# Mutational Analysis of a Nanobody Interface with a RelE/StbE Toxin

The target is a bacterial type II toxin-antitoxin system mRNA interferase toxin of the RelE/StbE family.

Target sequence: MKIFPTSAFKKSFKKLPKEIQKSAIGKDKLFRSDPYSPQIKTHKLKGKLSKFWSYSVSYEYRIVFEFINQQTVIYHDIGTHKVYK

Starting nanobody (VHH), numbered sequentially along the chain: QLQLVESGGGLVQAGGSLRLSCTASGRTFMMGWFRQGPGKEREFVARIMVNTGGTYYADSVKGRFTISRDNAKNTLYLQMNSLKSEDTAVYYCAALSVPTGPGEEDYASWGKGTRVTVSS

Structure prediction before any mutation:
């Protein structure tokens, strides 16, 4: 599996606390093996964002990504998730 | 549409082993095995990510069954060891070619199944 981070992802990653950066690296390894692992709670986003997916890095942090094809993924952003009804 | 053909089912005594095969007619993203026992609903057994080899198993078969694949032959395998009477079922190969999700409803292509009977 080939993963290409965007410049936006790289900028967001650099701003994260070191502990979250370490968690992201660990979850990235798991994602590369099995993107649907229950440990990362991968899901497709809804509505206008429906081509995008999200997986959990830690408590409130997640990676937004896109499957380009069977072998290639783009990491678009990493950050917190606002939960609102 | 992707075609999937299972083989290798049969009659086996409890404690025995059996290997199922499934040949796919085209490229896949994820492949898996499901089973349906007598009077039961179809249930997940195991899946494998085709490009990475990542696997996931139902708790009821973990440690006894091994999912694997031969990339060159485009063939999925299920090695079933320490078989129990509860493993008696029709086993279905399933696949998806696009990343839709890991649920049963996400698998777009299904084989006709191969019967496994585990006798006492």
């Amino acid at each position: 599996m080939k993963i290409f981070p965007t410049s936006a992802f790289k900028k967001s990653f650099k701003k994260l606390p070191k502990e979250i950066q370490k968690s992201a690296i660990g979850k990235d390894k798991l994602f590369r093996s099995d993107p649907y692992s229950p440990q990362i709670k991968t899901h497709k986003l809804k509505g206008k964002l429906s081509k995008f997916w999200s997986y959990s890095v830690s408590y409130e942090y997640r990676i937004v990504f896109e499957f380009i094809n069977q072998q290639t993924v783009i990491y678009h952003d990493i950050g917190t998730h606002k939960v609102y009804k | 549409q992707l075609q999937l053909v299972e083989s290798g089912g049969g009659l086996v005594q409890a404690g025995g082993s059996l290997r199922l095969s499934c040949t796919a007619s085209g490229r896949t993203f994820m492949m898996g095995w499901f089973r349906q026992g007598p009077g039961k609903e179809r249930e997940f057994v195991a899946r494998i990510m085709v490009n990475t080899g990542g696997t996931y198993y139902a708790d009821s078969v973990k440690g006894r069954f091994t999912i694997s694949r031969d990339n060159a032959k485009n063939t999925l395998y299920l090695q079933m060891n320490s078989l129990k009477s509860e493993d008696t079922a029709v086993y279905y190969c399933a696949a998806l070619s696009v990343p839709t999700g890991p649920g049963e409803e996400d698998y777009a292509s299904w084989g006709k199944g191969t019967r496994v009977t585990v006798s006492s």

All structures here are computed rather than measured, so every effect on binding should be read as a prediction.

## The CDR3 flank and the contact with target D34

The first round introduces Y107→F into the nanobody, and the variant scores below the starting design, which remains the baseline. Binder Y107, at the far end of the CDR3 loop, has no persistent contact with the target, yet removing its hydroxyl leaves no reliably modeled binding arrangement. The interface contacts do not explain the loss.

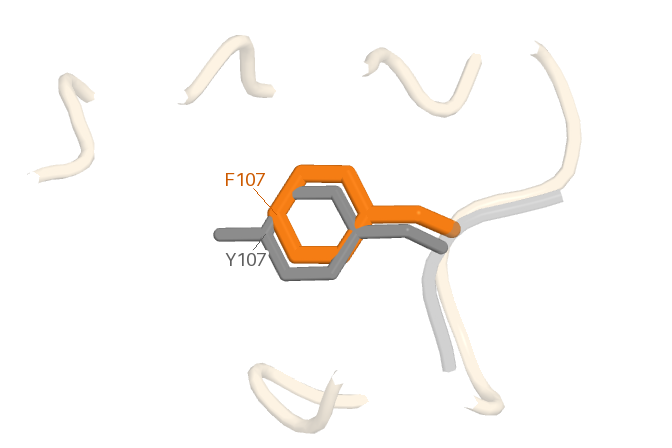
Close-up of Y107→F, with the old side chain gray and the new one orange; target residues, blue in the close-ups, are too distant to be drawn here. The close-ups each come from a single predicted structure, whose polar contacts are dashed; the discussion ignores those that don't recur across predictions.

In round two, G103→K is predicted to stabilize the complex and is carried into the baseline. Neither the glycine nor the lysine at this CDR3 position keeps a contact with the target. The benefit may be indirect, perhaps arising from reduced loop flexibility or the added positive charge.

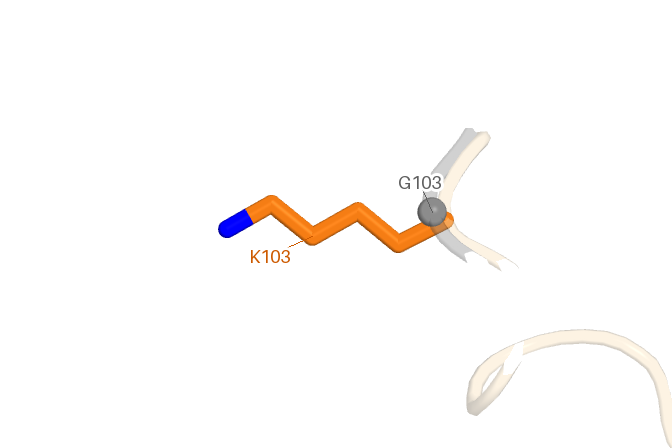
Close-up of G103→K, with no target residue near enough to be drawn.

Round three tests R47→W + M49→R, which scores far below the baseline. Binder R47 forms a salt bridge with target D34 and lies against target Y36, hydrogen bonding to its backbone, while binder M49 rests on target P35. The variant cannot be placed on the target with confidence. Tryptophan cannot supply the salt bridge, and an arginine two positions along apparently does not compensate, although either mutation could be responsible.

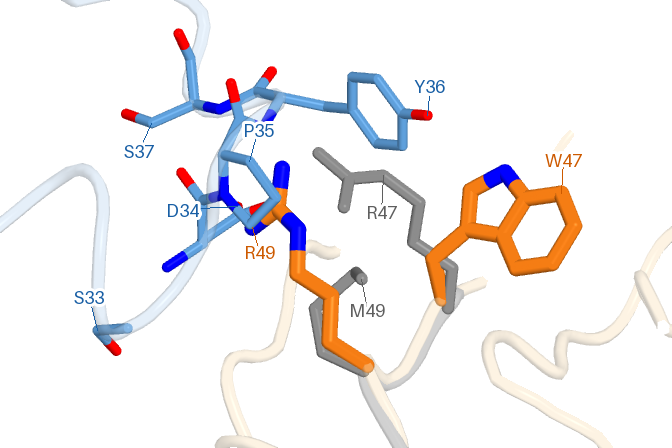
R47→W + M49→R laid onto the earlier design's pose, beside target S33, D34, P35, Y36 and S37.

## The CDR loops around target Q70, F67 and P38

R27→L + T28→R, in round four, is predicted to be severely damaging. Both CDR1 residues are peripheral: binder R27 grazes target Q70 and Q71, and binder T28 grazes Q70 alone. Such light contacts do not account for the variant's lack of a dependable binding mode, and the effects of the two mutations cannot be separated.

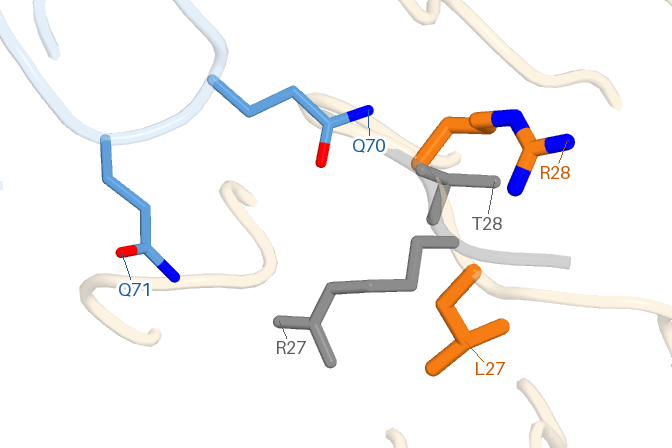
R27→L + T28→R superimposed on the earlier design's pose, near target Q70 and Q71.

The fifth round combines R47→D + S97→Y and is predicted to destabilize the complex greatly. Aspartate places a negative charge where binder R47 pairs with target D34, plausibly turning attraction into repulsion. Binder S97 hydrogen bonds to target Q70 through its own backbone, a bond tyrosine could keep in principle, provided its ring found room. With no trustworthy pose for the variant, neither effect is established.

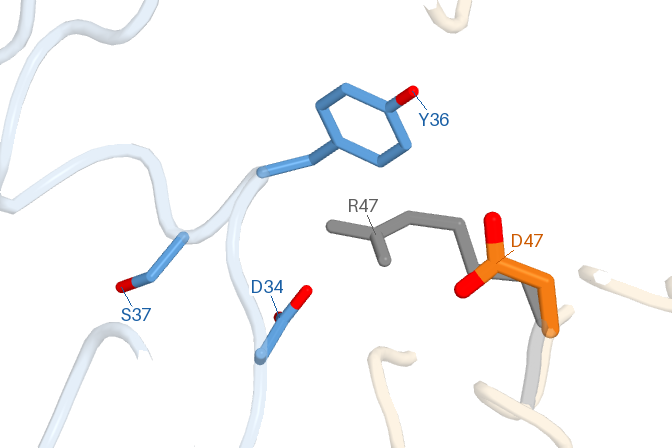
R47→D laid onto the earlier design's pose, with target D34, Y36 and S37.

With P99→F + G101→P, round six also scores far below the baseline. In CDR3, binder P99 sits against target F67, and the backbone of binder G101 hydrogen bonds to target Y36. Proline restricts backbone geometry and lacks an amide hydrogen, so removing one proline and adding another probably reshapes the loop that makes both contacts. No well-defined complex emerges.

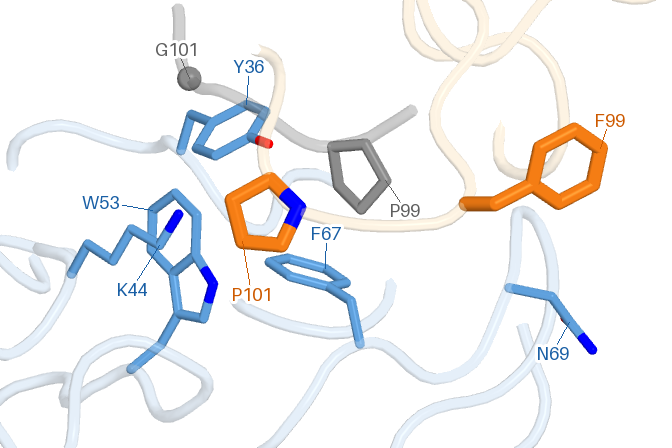
P99→F + G101→P overlaid on the earlier design's pose, among target Y36, K44, W53, F67 and N69.

Round seven, Y56→T + T100→R, is predicted to be strongly damaging. Binder Y56 packs against target P38, whereas binder T100 only brushes target Y36 and W53, and the variant's placement is uncertain. Aromatic rings make good partners for proline, so the smaller threonine may forfeit useful packing. A long, charged arginine might also fit poorly beside the target's aromatic residues.

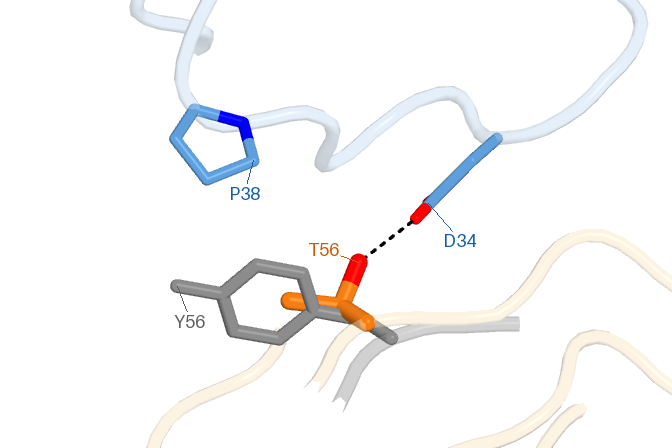
Close-up of Y56→T with target D34 and P38.

## The residues surrounding target Y36

In round eight, M30→L + L96→Q scores above the baseline, and both mutations are carried forward alongside K103. Leucine at binder position 30 preserves the packing that methionine makes against target Y36. Binder L96 has no lasting target contact, but Q96 hydrogen bonds to that same tyrosine, and the backbone of binder T100 gains a hydrogen bond to it as well. Tyrosine offers both a nonpolar ring and polar groups, and the gain plausibly comes from satisfying them together. Neither mutation can be credited alone.

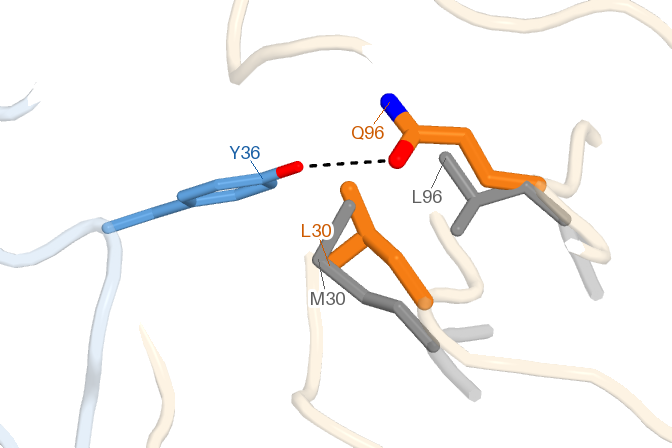
Close-up of M30→L + L96→Q with target Y36.

T55→N + G101→N, the pair in round nine, is predicted to destabilize the complex markedly. Binder T55 makes only glancing contact with target D34, while binder G101 supplies a backbone hydrogen bond to target Y36. The variant has no reliable bound orientation. As in round six, the loop may need the small size or conformational freedom of glycine, though in both rounds a second mutation clouds that inference.

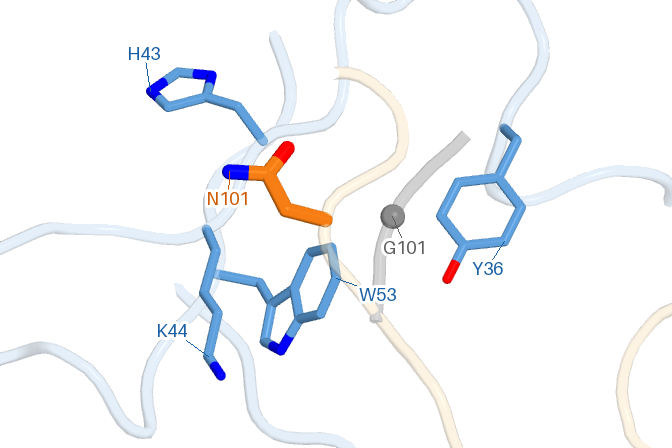
Close-up of G101→N with target Y36, H43, K44 and W53.

Round ten introduces F29→T + N51→L and scores far below the baseline. Binder F29 packs against target Y36, F67 and Q70, and binder N51 hydrogen bonds to the backbone of target Q70 while touching Q71. Threonine has much less nonpolar surface than a phenyl ring, and the leucine side chain cannot form a hydrogen bond. Either loss could explain why no convincing complex is modeled.

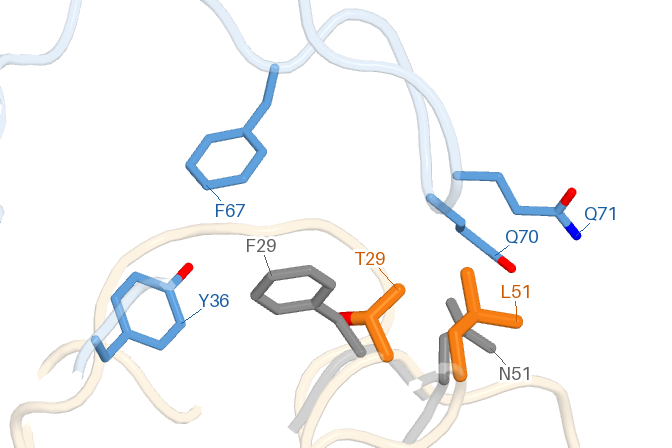
F29→T + N51→L beside target Y36, F67, Q70 and Q71.

The mutations of round eleven, L30→R + P102→Y, are predicted to be highly damaging. Binder L30 and P102 both lay compact, nonpolar surfaces against target Y36. Their replacements are larger and more polar, and probably crowd the space that the target's ring occupies, but the variant's pose is too uncertain to confirm this.

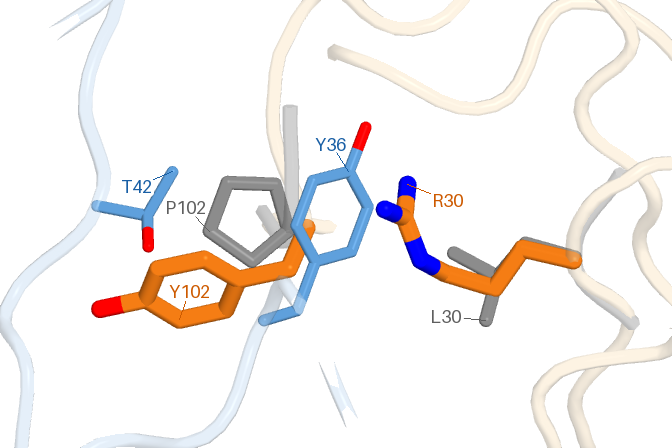
L30→R + P102→Y laid onto the earlier design's pose, with target Y36 and T42.

## The CDR2 edge along target S33 to P38

In round twelve, G54→S is predicted to be tolerated, scoring about level with the baseline. Binder G54 skims target S33 and D34, whereas serine packs against D34 and hydrogen bonds to it. Meanwhile, binder T52 loses its contact with target M1. The gain and loss may offset each other, a reminder that a new hydrogen bond need not improve a design. The baseline keeps glycine.

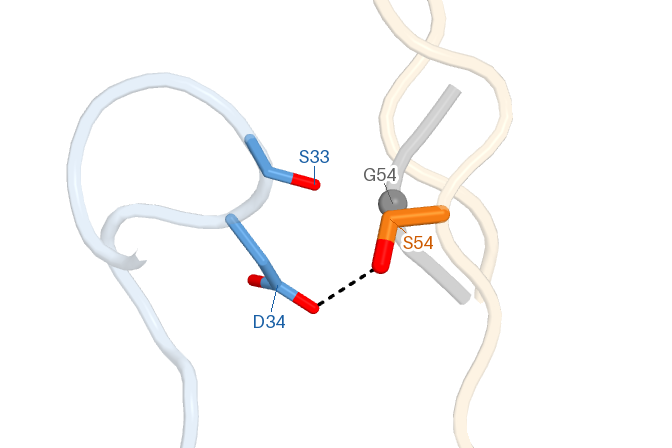
Close-up of G54→S with target S33 and D34.

Round thirteen, T28→V + Y56→G, scores far below the baseline. Valine at binder position 28 grazes target Q70 much as threonine does, but glycine at position 56 gives up the packing against target P38. Nearby, binder R47 gains packing against target Y36, and binder M49 loses its contact with target D34. The missing tyrosine ring is the likelier cause, in agreement with round seven, although neither round isolates it.

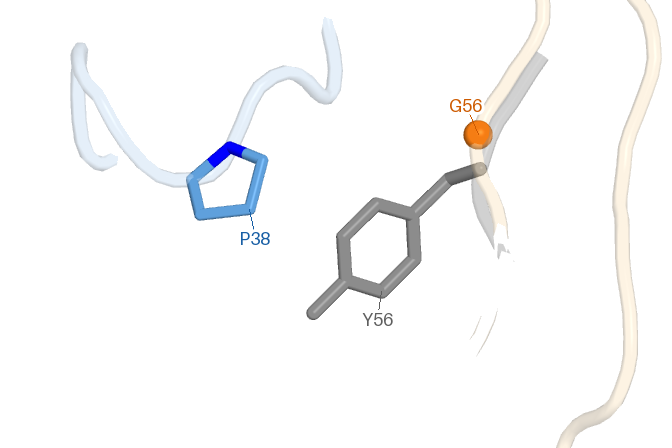
Close-up of Y56→G with target P38.

## The aromatic patch at target Y36 and F67 and its polar border

For F29→Q + T100→S, in round fourteen, the prediction is a strongly destabilized complex. Binder S100 keeps the backbone hydrogen bond to target Y36, but Q29 touches only target Q70, losing the phenylalanine's contacts with Y36 and F67. The hydrogen bond from binder Q96 to target Y36 also disappears, as does the packing of binder M49 against target D34, while binder R47 gains packing against Y36. These changes point to the loss of the ring at position 29, which may also help hold the target's tyrosine in place for its other partners.

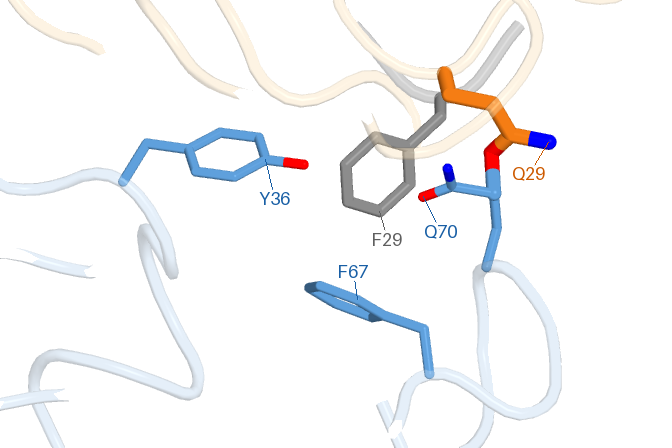
Close-up of F29→Q with target Y36, F67 and Q70.

P99→Y + G101→L, in round fifteen, is predicted to be very damaging. Bulky side chains replace the binder proline that rests on target F67 and the glycine whose backbone bonds to target Y36, and the modeled nanobody finds no assured position. Together with rounds six and nine, this suggests that this stretch of CDR3 depends on a particular backbone shape and has little spare room.

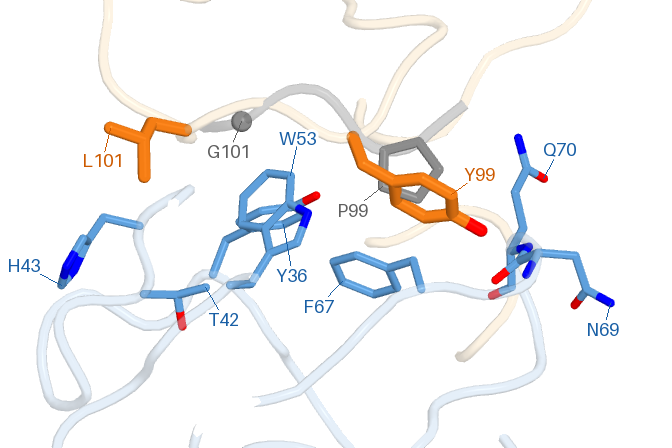
P99→Y + G101→L among target residues including Y36, W53, F67 and Q70.

Round sixteen makes the single mutation L30→H, which scores far below the baseline. Histidine still packs against target Y36 and adds a hydrogen bond to target D34, and binder Q96 gains packing against Y36. However, binder F29 and M49 both lose their contacts with that tyrosine, and binder T52 loses target M1. The polar ring seems to win its hydrogen bond at the expense of the surrounding nonpolar packing. A preference for an aliphatic residue here would also fit the results with methionine, leucine and arginine.

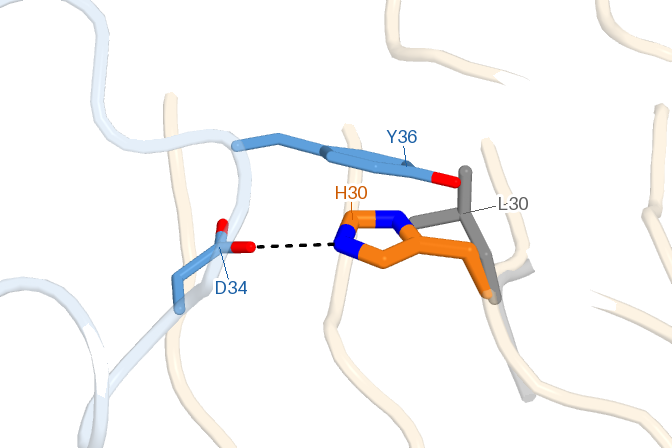
Close-up of L30→H with target D34 and Y36.

In round seventeen, R27→T + T100→S is predicted to be advantageous, and both mutations enter the baseline. Binder T27 brushes target Q70 as the arginine does, and binder S100 retains the backbone hydrogen bond to target Y36. The contacts therefore reveal neither the source of the gain nor which mutation provides it. Since S100 appears here in an improved design, F29→Q becomes a still likelier cause of the loss in round fourteen.

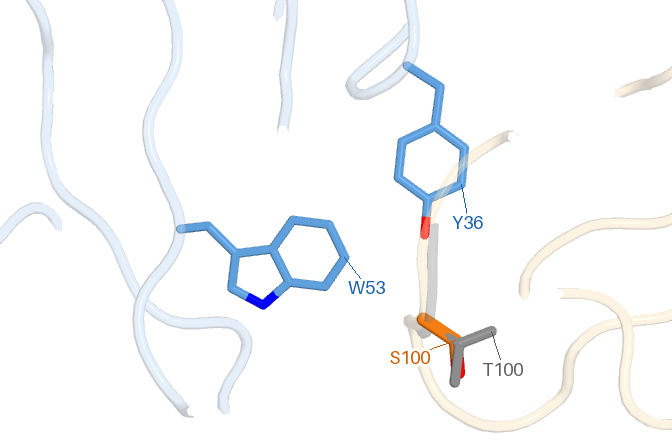
Close-up of T100→S with target Y36 and W53.

Round eighteen tests R47→V + Q96→I, which is predicted to destabilize the complex severely and is not retained. Valine cannot reproduce the salt bridge from binder R47 to target D34 or its hydrogen bond to the backbone of target Y36. Isoleucine likewise cannot replace the hydrogen bond from binder Q96 to that tyrosine. The variant has no dependable pose, plausibly because these polar links help to orient the nanobody.

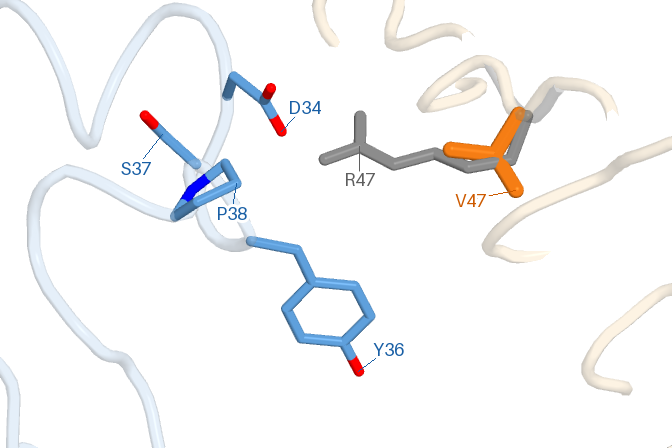
R47→V laid onto the earlier design's pose, with target D34, Y36, S37 and P38.

## The interface as a whole

The best design is the baseline from round seventeen, which carries R27→T + M30→L + L96→Q + T100→S + G103→K. It scores far above the starting design, and its interface is predicted with moderate confidence.

Final sequence: QLQLVESGGGLVQAGGSLRLSCTASGTTFLMGWFRQGPGKEREFVARIMVNTGGTYYADSVKGRFTISRDNAKNTLYLQMNSLKSEDTAVYYCAAQSVPSGPKEEDYASWGKGTRVTVSS

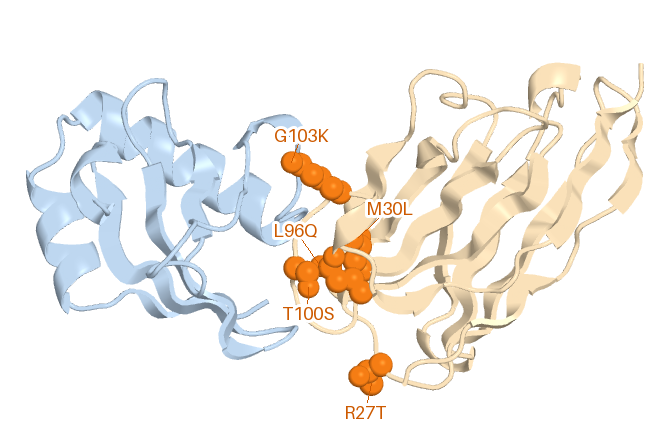
The whole final complex, with the target pale blue, the binder pale orange and the side chains that differ from the start shown as orange spheres.

The predictions favor a binder that surrounds target Y36 with both nonpolar packing and hydrogen bonds. The packing comes from an aromatic F29, which also reaches target F67 and Q70, an aliphatic L30, and the nonpolar M49 and P102. The hydrogen bonds come from the binder's Q96 and the backbones of S100 and G101. A long, positively charged R47 ties the backbone of target Y36 to a salt bridge with target D34.

Around this center, the favored binder keeps an aromatic Y56 against target P38 and a compact P99 against target F67. Its polar N51 and T52 hydrogen bond to the backbones of target Q70 and S33, respectively, and its S97 backbone also bonds to Q70. Lysine at binder position 103 and the pairing of T27 with S100 are favored for reasons the contacts leave open.

The predictions argue against removing the binder's charge at position 47, losing the rings at 29 or 56, placing a polar or charged residue at 30, or adding bulk at 99, 101 and 102. Most of these cautions rest on paired mutations, so they are less certain for any single position. An added hydrogen bond to target D34 brings no predicted benefit in the variants where existing packing is lost, and the modeled interface fares best when new polar contacts leave the packing around target Y36 intact.